# Tuning a nanobody against a PadR family regulator

The starting design is a 114-residue nanobody that sits across a helix, strand and loops of a PadR family transcriptional regulator from Bacillota. All structures and outcomes here are computed, and none has been checked by experiment.

Target sequence, possibly a single domain: MYKLYILLLELMNMKNKTSISLNEPSFYILLALSKESMSGYELTRNILNITKGRLEVRTGTMYPTLKKLVDLNLIEQVDESSQERNKKTYQLTEEGKKALQDEVDMLKEKLEEVKLIMNET

Starting nanobody: DVQLQESGGGLVQAGGSLRLSCAASGSISSFFYTGWWRQAPGKEREFVARINSGGNTRLADSVKGRFTISIDSAENTLALQMNRLKPEDTAVYYCFADGIDDYWGQGTQVTVSS

Computed backbone of the complex, before any changes:
Amino acid sequence: MYKLYILLLELMNMKNKTSISLNEPSFYILLALSKESMSGYELTRNILNITKGRLEVRTGTMYPTLKKLVDLNLIEQVDESSQERNKKTYQLTEEGKKALQDEVDMLKEKLEEVKLIMNET
Amino acid sequence: DVQLQESGGGLVQAGGSLRLSCAASGSISSFFYTGWWRQAPGKEREFVARINSGGNTRLADSVKGRFTISIDSAENTLALQMNRLKPEDTAVYYCFADGIDDYWGQGTQVTVSS
């Protein structure tokens, strides 16, 4: 009874957490924006720095990814008053902050599972 | 090249309603936002409303509760329902599409008489 109840609670929690899945460029866009609003150009540079050269999200991937994140209401453009189109900046919405936090929590859970199975400290 | 064509402007008494429409030659869902700006005589152009293809909207404080923005995906049109119009709503209203490049319509006049 008790172990089945715990298993059911875990299944319900996993089901709720998988409603939004972030690919790698999307994750790092949300992560970078958690610090401050940025343009697409600034995001490319910041993600490259954060990942120490591993991930370069160029224009051909950056803007479609930003478009998807806007459509999902995870990010938004800051104020329409900008005079230059290339200076449009993005910020996290409240949904974006939650999506990022949910992904971070999942990563923490995975790290704990790795430690248990592989005997890491 | 995207073309935007407004319609629905005109003269209306204060307290009345108008519905503006904007037809786009390209898919509205391909833009980050579509929306409306307006410009009254002697004033700078000001933001009115925007919507993304996911249905999330933002309206200027001056029109919240009175204006509603929507997309008709089947007809590929953007609409602005304007209720309880005031004389200060008198302006040229511009349809706007925000993608990598910005696109603007030619504008439609809305005049609200007191």

Numbering runs sequentially along each chain, without antibody conventions. In CDR1, binder F32 and Y33 cover V70 on the target's helix. In CDR2, binder R50, N52 and S53 hydrogen-bond to target Q77, V70 and D71, respectively. CDR3 aspartates pair with target loop residues R85 and K88.

Each round makes two replacements in the working design, the best binder so far.

## Round 1: F31W and R50H

Q: What do F31W in CDR1 and R50H in CDR2 do?

A: They are predicted to impair binding severely, and no reliable pose emerges. Binder F31 only grazed target K67, whereas R50 bonded to the target's Q77 backbone and lay against E80. Histidine may be too short for that job, though tryptophan's bulk could also matter.

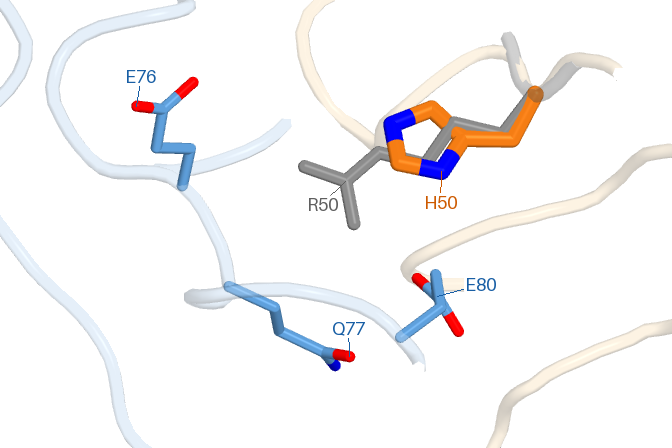
R50H near target E76, Q77 and E80, overlaid on the earlier pose, with the old side chain gray, the new orange and the target blue. Here and below, any dashes link polar atoms that lie close in one sampled model; the text goes by what most predictions agree on, which may be fewer bonds.

## Round 2: F32L and S53G

Q: How do F32L in CDR1 and S53G in CDR2 fare?

A: Predicted affinity rises, and this becomes the working design. Leucine keeps target K67 and V70, trading L66 and Y90 for Y63. Glycine bonds to target D71 through its backbone, replacing serine's hydrogen bond. Binder F31 gains a backbone bond to target K67, and binder N52 settles against target V70. Smaller side chains may let both loops sit closer.

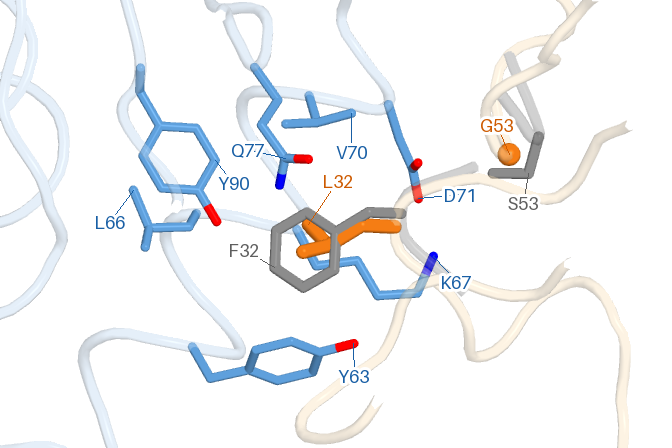
F32L and S53G with target Y63, K67, V70 and D71.

## Round 3: N52R and R58E

Q: What follows from N52R and R58E, both in CDR2?

A: The pair is predicted to be very harmful, leaving the pose uncertain. Binder N52 bonded to the target's V70 backbone, and R58 formed a salt bridge with target E80. Arginine may crowd the first site, while glutamate probably repels the acidic second one.

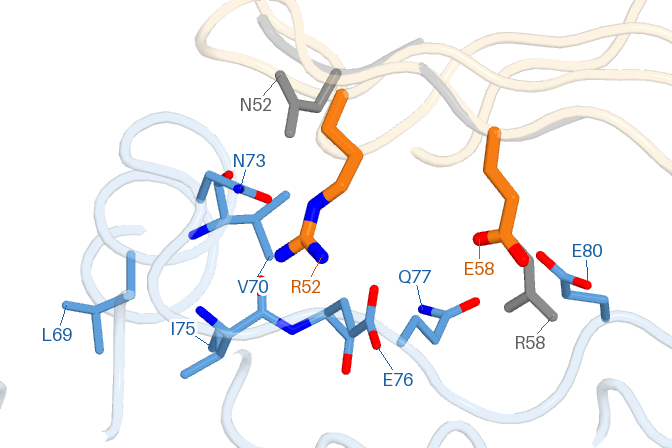
N52R and R58E overlaid on the earlier pose, near target V70, E76 and E80.

## Round 4: S29G and G54K

Q: Where do S29G in CDR1 and G54K in CDR2 lead?

A: Predicted affinity falls. Glycine preserves position 29's backbone bond to target K67. Lysine rests against target D71, which G54 only brushed, but forms no salt bridge despite the opposite charge. Binder F31 loses its bond to target K67, suggesting a shifted CDR1.

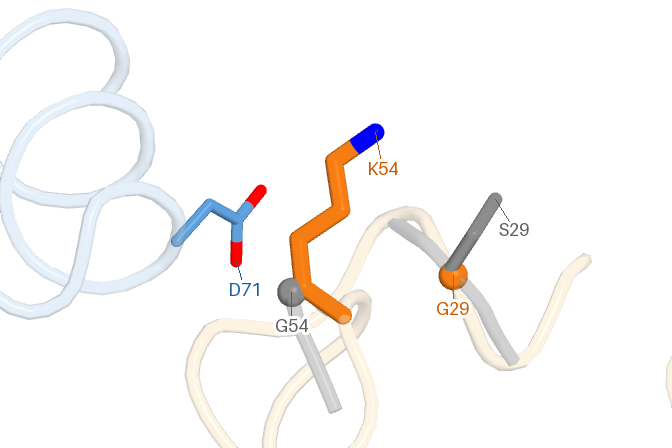
S29G and G54K with target D71.

## Round 5: S30Q and L32Y

Q: What happens with S30Q and L32Y in CDR1?

A: Predicted affinity drops sharply, with no dependable placement of the binder. Binder S30 had a backbone bond to target Y63, and L32 nestled among target Y63, K67 and V70. Tyrosine's size and hydroxyl may suit that largely nonpolar patch poorly.

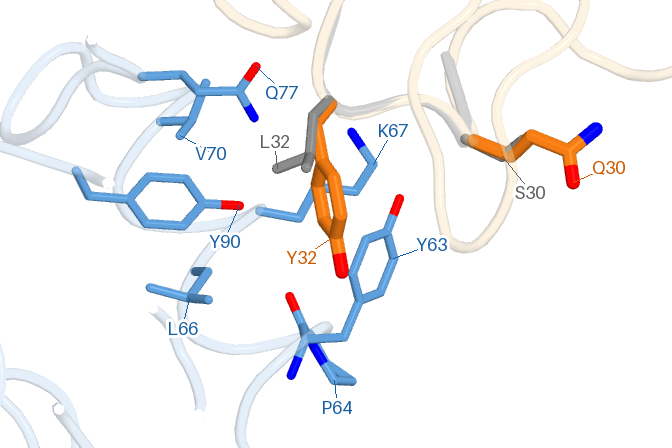
S30Q and L32Y overlaid on the earlier pose, near target Y63, K67 and V70.

## Round 6: F31N and N52L

Q: What is the effect of F31N in CDR1 and N52L in CDR2?

A: They are predicted to impair binding greatly, and the pose is unresolved. Binder F31 and N52 supplied hydrogen bonds to target K67 and V70, respectively. Leucine resembles asparagine in size but lacks its hydrogen-bonding amide. Removing the F31 ring might also unsettle CDR1.

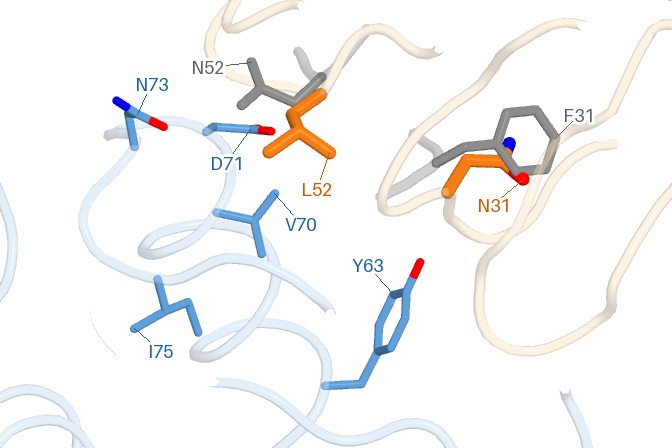
F31N and N52L overlaid on the earlier pose, near target Y63, V70 and D71.

## Round 7: L32Y and D98T

Q: How does L32Y in CDR1 do alongside D98T in CDR3?

A: This combination is predicted to be very harmful, again without a trustworthy pose. Binder D98 bonded to target Q77 and formed salt bridges with R85 and K88, which neutral threonine cannot do. Tyrosine again displaces leucine from the helix site, so either replacement could be responsible.

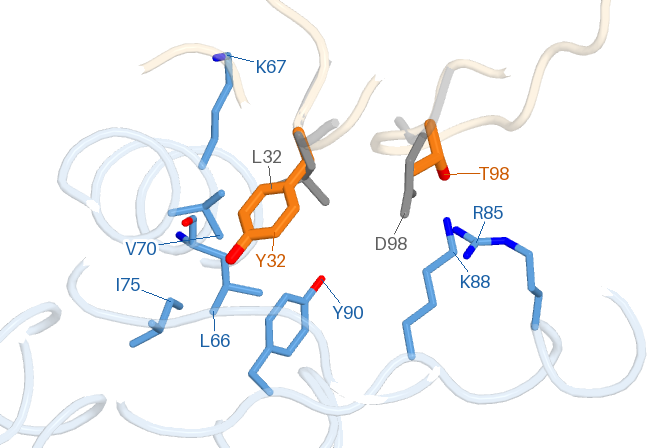
L32Y and D98T overlaid on the earlier pose, near target V70, R85 and K88.

## Round 8: G53A and N56Q

Q: What comes of G53A and N56Q in CDR2?

A: They are predicted to impair binding. Glutamine keeps asparagine's contact with target N73, but alanine loses glycine's backbone bond to target D71. Binder F31's bond to target K67 and D98's bridge to target R85 also vanish. Even a methyl group may hold CDR2 off the helix.

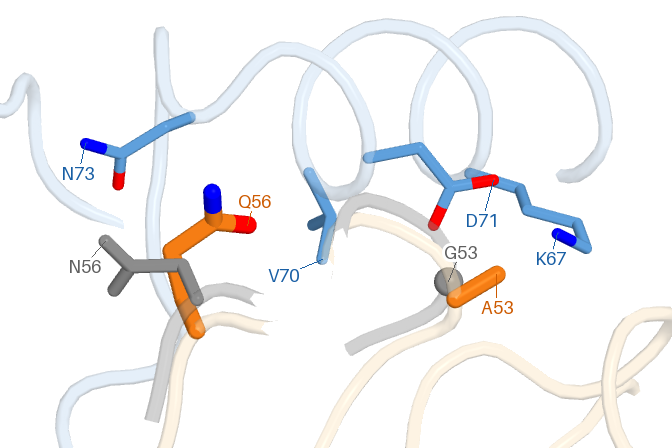
G53A and N56Q with target K67, D71 and N73.

## Round 9: N52T and N56S

Q: How does CDR2 respond to N52T and N56S?

A: Predicted affinity falls steeply, and no convincing pose remains. Binder N52 and N56 contacted target V70 and N73, respectively. Both new residues are polar but shorter, so they may not reach those partners.

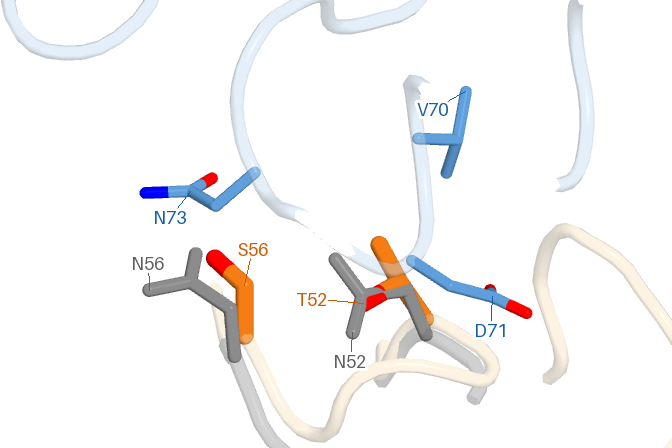
N52T and N56S overlaid on the earlier pose, near target V70, D71 and N73.

## Round 10: S30D and N56Y

Q: What do S30D in CDR1 and N56Y in CDR2 bring?

A: They are predicted to improve binding, and both join the working design. Aspartate gives up serine's backbone bond to target Y63, only skimming Y63 and K67. Tyrosine keeps the contact with target N73. A broader ring or attraction to target K67 might help, but the contacts do not explain the gain.

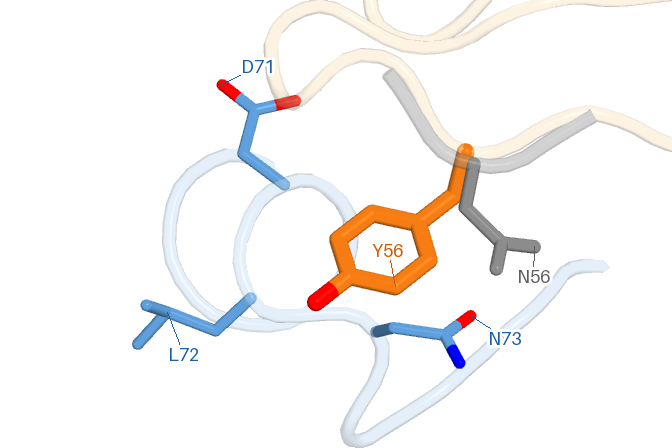
N56Y with target D71, L72 and N73.

## Round 11: I28L and I100F

Q: How do I28L in CDR1 and I100F in CDR3 compare?

A: They are predicted to be harmless, with no clear gain, so the working design stays. Neither residue at 28 makes lasting target contact. Phenylalanine retains isoleucine's contact with target Y63 and adds a backbone bond to K88, suggesting room for either hydrophobic shape.

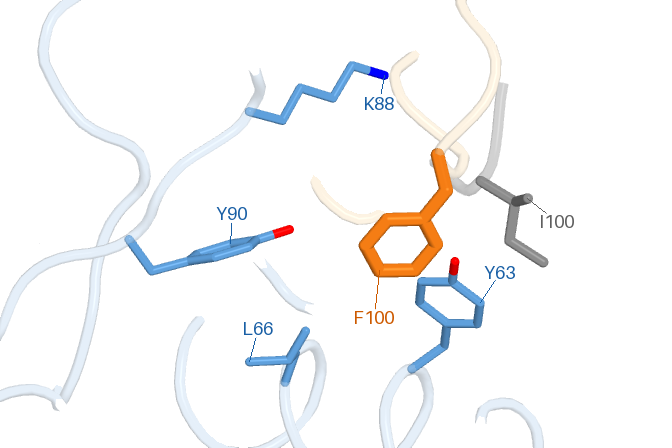
I100F with target Y63, L66, K88 and Y90.

## Round 12: G53P and Y56F

Q: What results from G53P and Y56F in CDR2?

A: A large fall in affinity is predicted. Phenylalanine, like tyrosine, touches target N73. Proline leans on target D71 but has no backbone NH to donate, which probably explains the loss of glycine's hydrogen bond. Binder F31's bond to target K67 also disappears.

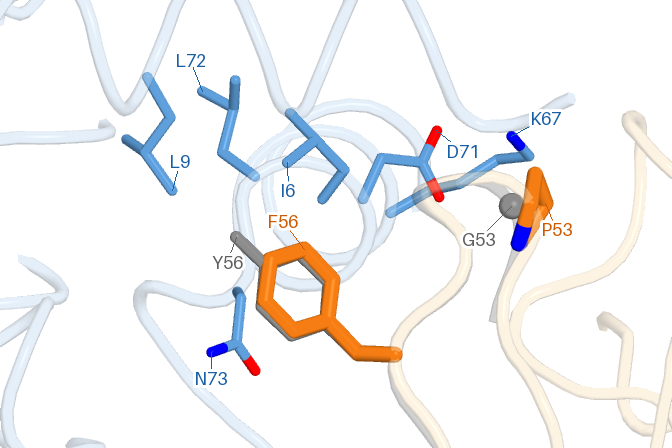
G53P and Y56F near target K67, D71 and N73, with the old binder overlaid on the new pose.

## Round 13: S29N and D101E

Q: What about S29N in CDR1 with D101E in CDR3?

A: Predicted affinity is essentially unchanged, and neither is kept. Position 29 still bonds to target K67 through its backbone, so its side chain probably matters little to that bond. Either acid at 101 only grazes target K88.

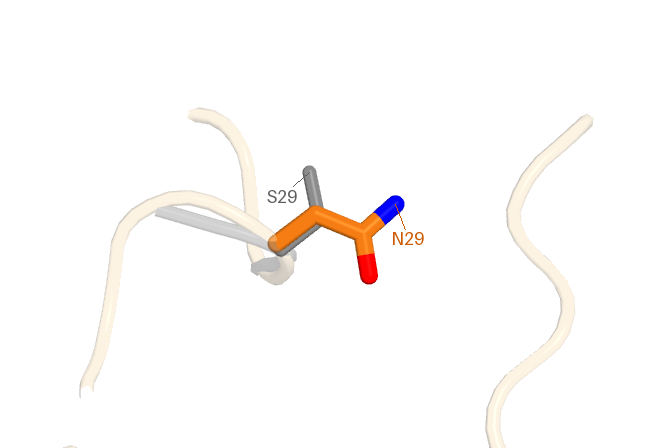
S29N, with no target residue close enough to draw.

## Round 14: G53S and D98Q

Q: How do G53S in CDR2 and D98Q in CDR3 play out?

A: They are predicted to be harmful. Serine bonds to target K67 and D71, replacing glycine's backbone bond, but binder F31 loses its own bond to target K67. Glutamine preserves aspartate's bond to target Q77 while losing both salt bridges to R85 and K88, so charge probably matters here.

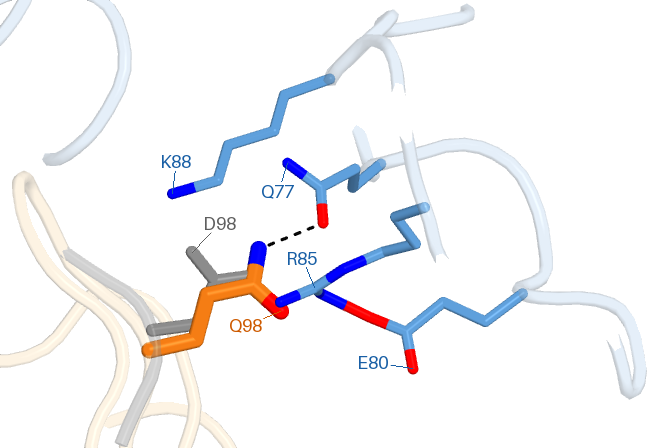
D98Q with target Q77, R85 and K88.

## Round 15: L32V and D102P

Q: What changes with L32V in CDR1 and D102P in CDR3?

A: Predicted affinity declines. Valine keeps target K67 and V70 but seems too short to reach Y63 as leucine did. Proline forfeits aspartate's salt bridges to target R85 and K88, and binder D98 loses its bond to target Q77.

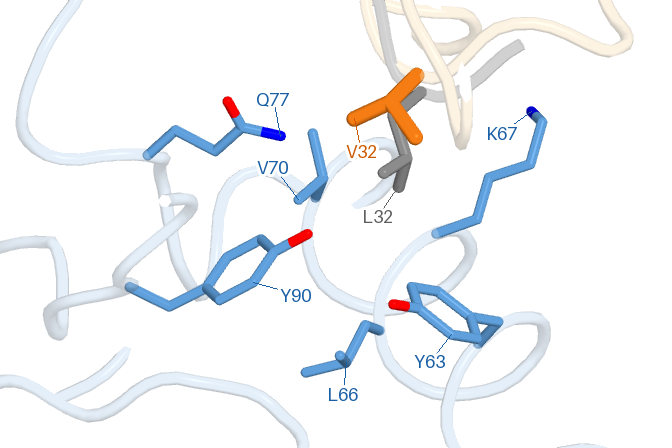
L32V with target Y63, K67 and V70.

## Round 16: Y33F and D102I

Q: Where do Y33F in CDR1 and D102I in CDR3 leave the design?

A: They are predicted to impair binding severely. Phenylalanine still covers target V70 and Q77 but, lacking tyrosine's hydroxyl, loses the bond to Q77's backbone. Isoleucine loses both of D102's salt bridges, and binder D98 lets go of target Q77 and R85. The polar network appears to unravel.

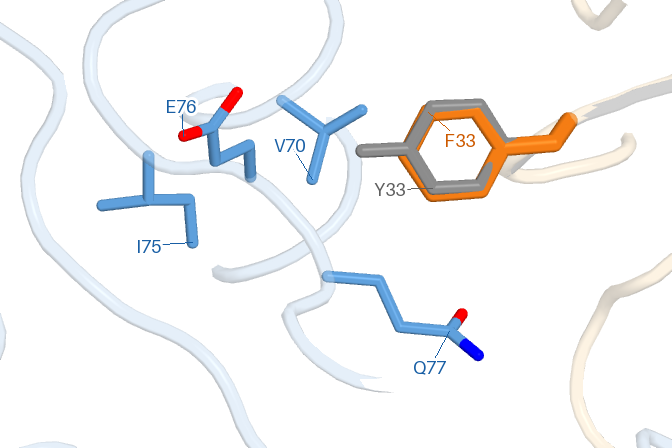
Y33F with target V70, I75, E76 and Q77.

## The resulting design

The best design comes from round 10 and carries S30D, F32L, S53G and N56Y. Its predicted binding is far better than the starting design's, and confidence in its modelled interface is moderate.

Final nanobody: DVQLQESGGGLVQAGGSLRLSCAASGSISDFLYTGWWRQAPGKEREFVARINGGGYTRLADSVKGRFTISIDSAENTLALQMNRLKPEDTAVYYCFADGIDDYWGQGTQVTVSS

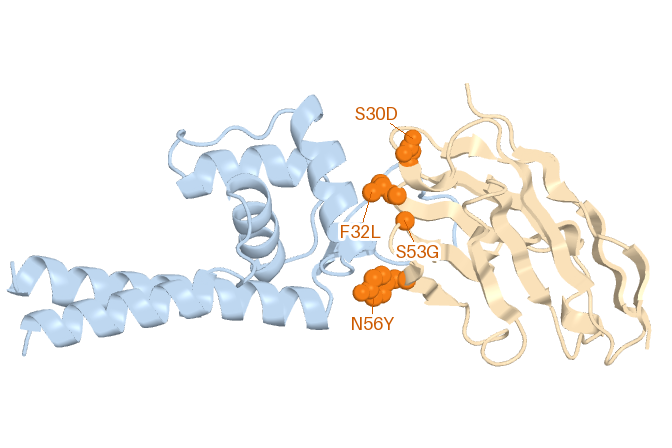
The final complex, with the target pale blue, the binder pale orange and changed side chains as orange spheres.

## What this target wants

Because replacements came in pairs, individual preferences are inferences. Along the target's helix, the predictions favor a medium-sized hydrophobe, leucine, at binder position 32, and glycine at 53 for a backbone bond to target D71. They also favor keeping binder F31, and N52 for its bond to the target's V70 backbone. Binder D30 and Y56 are favored together, for unclear reasons.

On the target's strand, the predictions favor hydrogen-bond donors, binder Y33 and R50, facing Q77's backbone. Charges should be complementary, with binder R58 near target E76 and D79, and binder D98 and D102 against target R85 and K88. Binder positions 28, 100 and 101 appear to tolerate conservative replacements.

The predictions argue against tyrosine or valine at binder position 32, any side chain at 53, replacing N52, removing Y33's hydroxyl, reversing R58's charge, and neutralizing D98 or D102.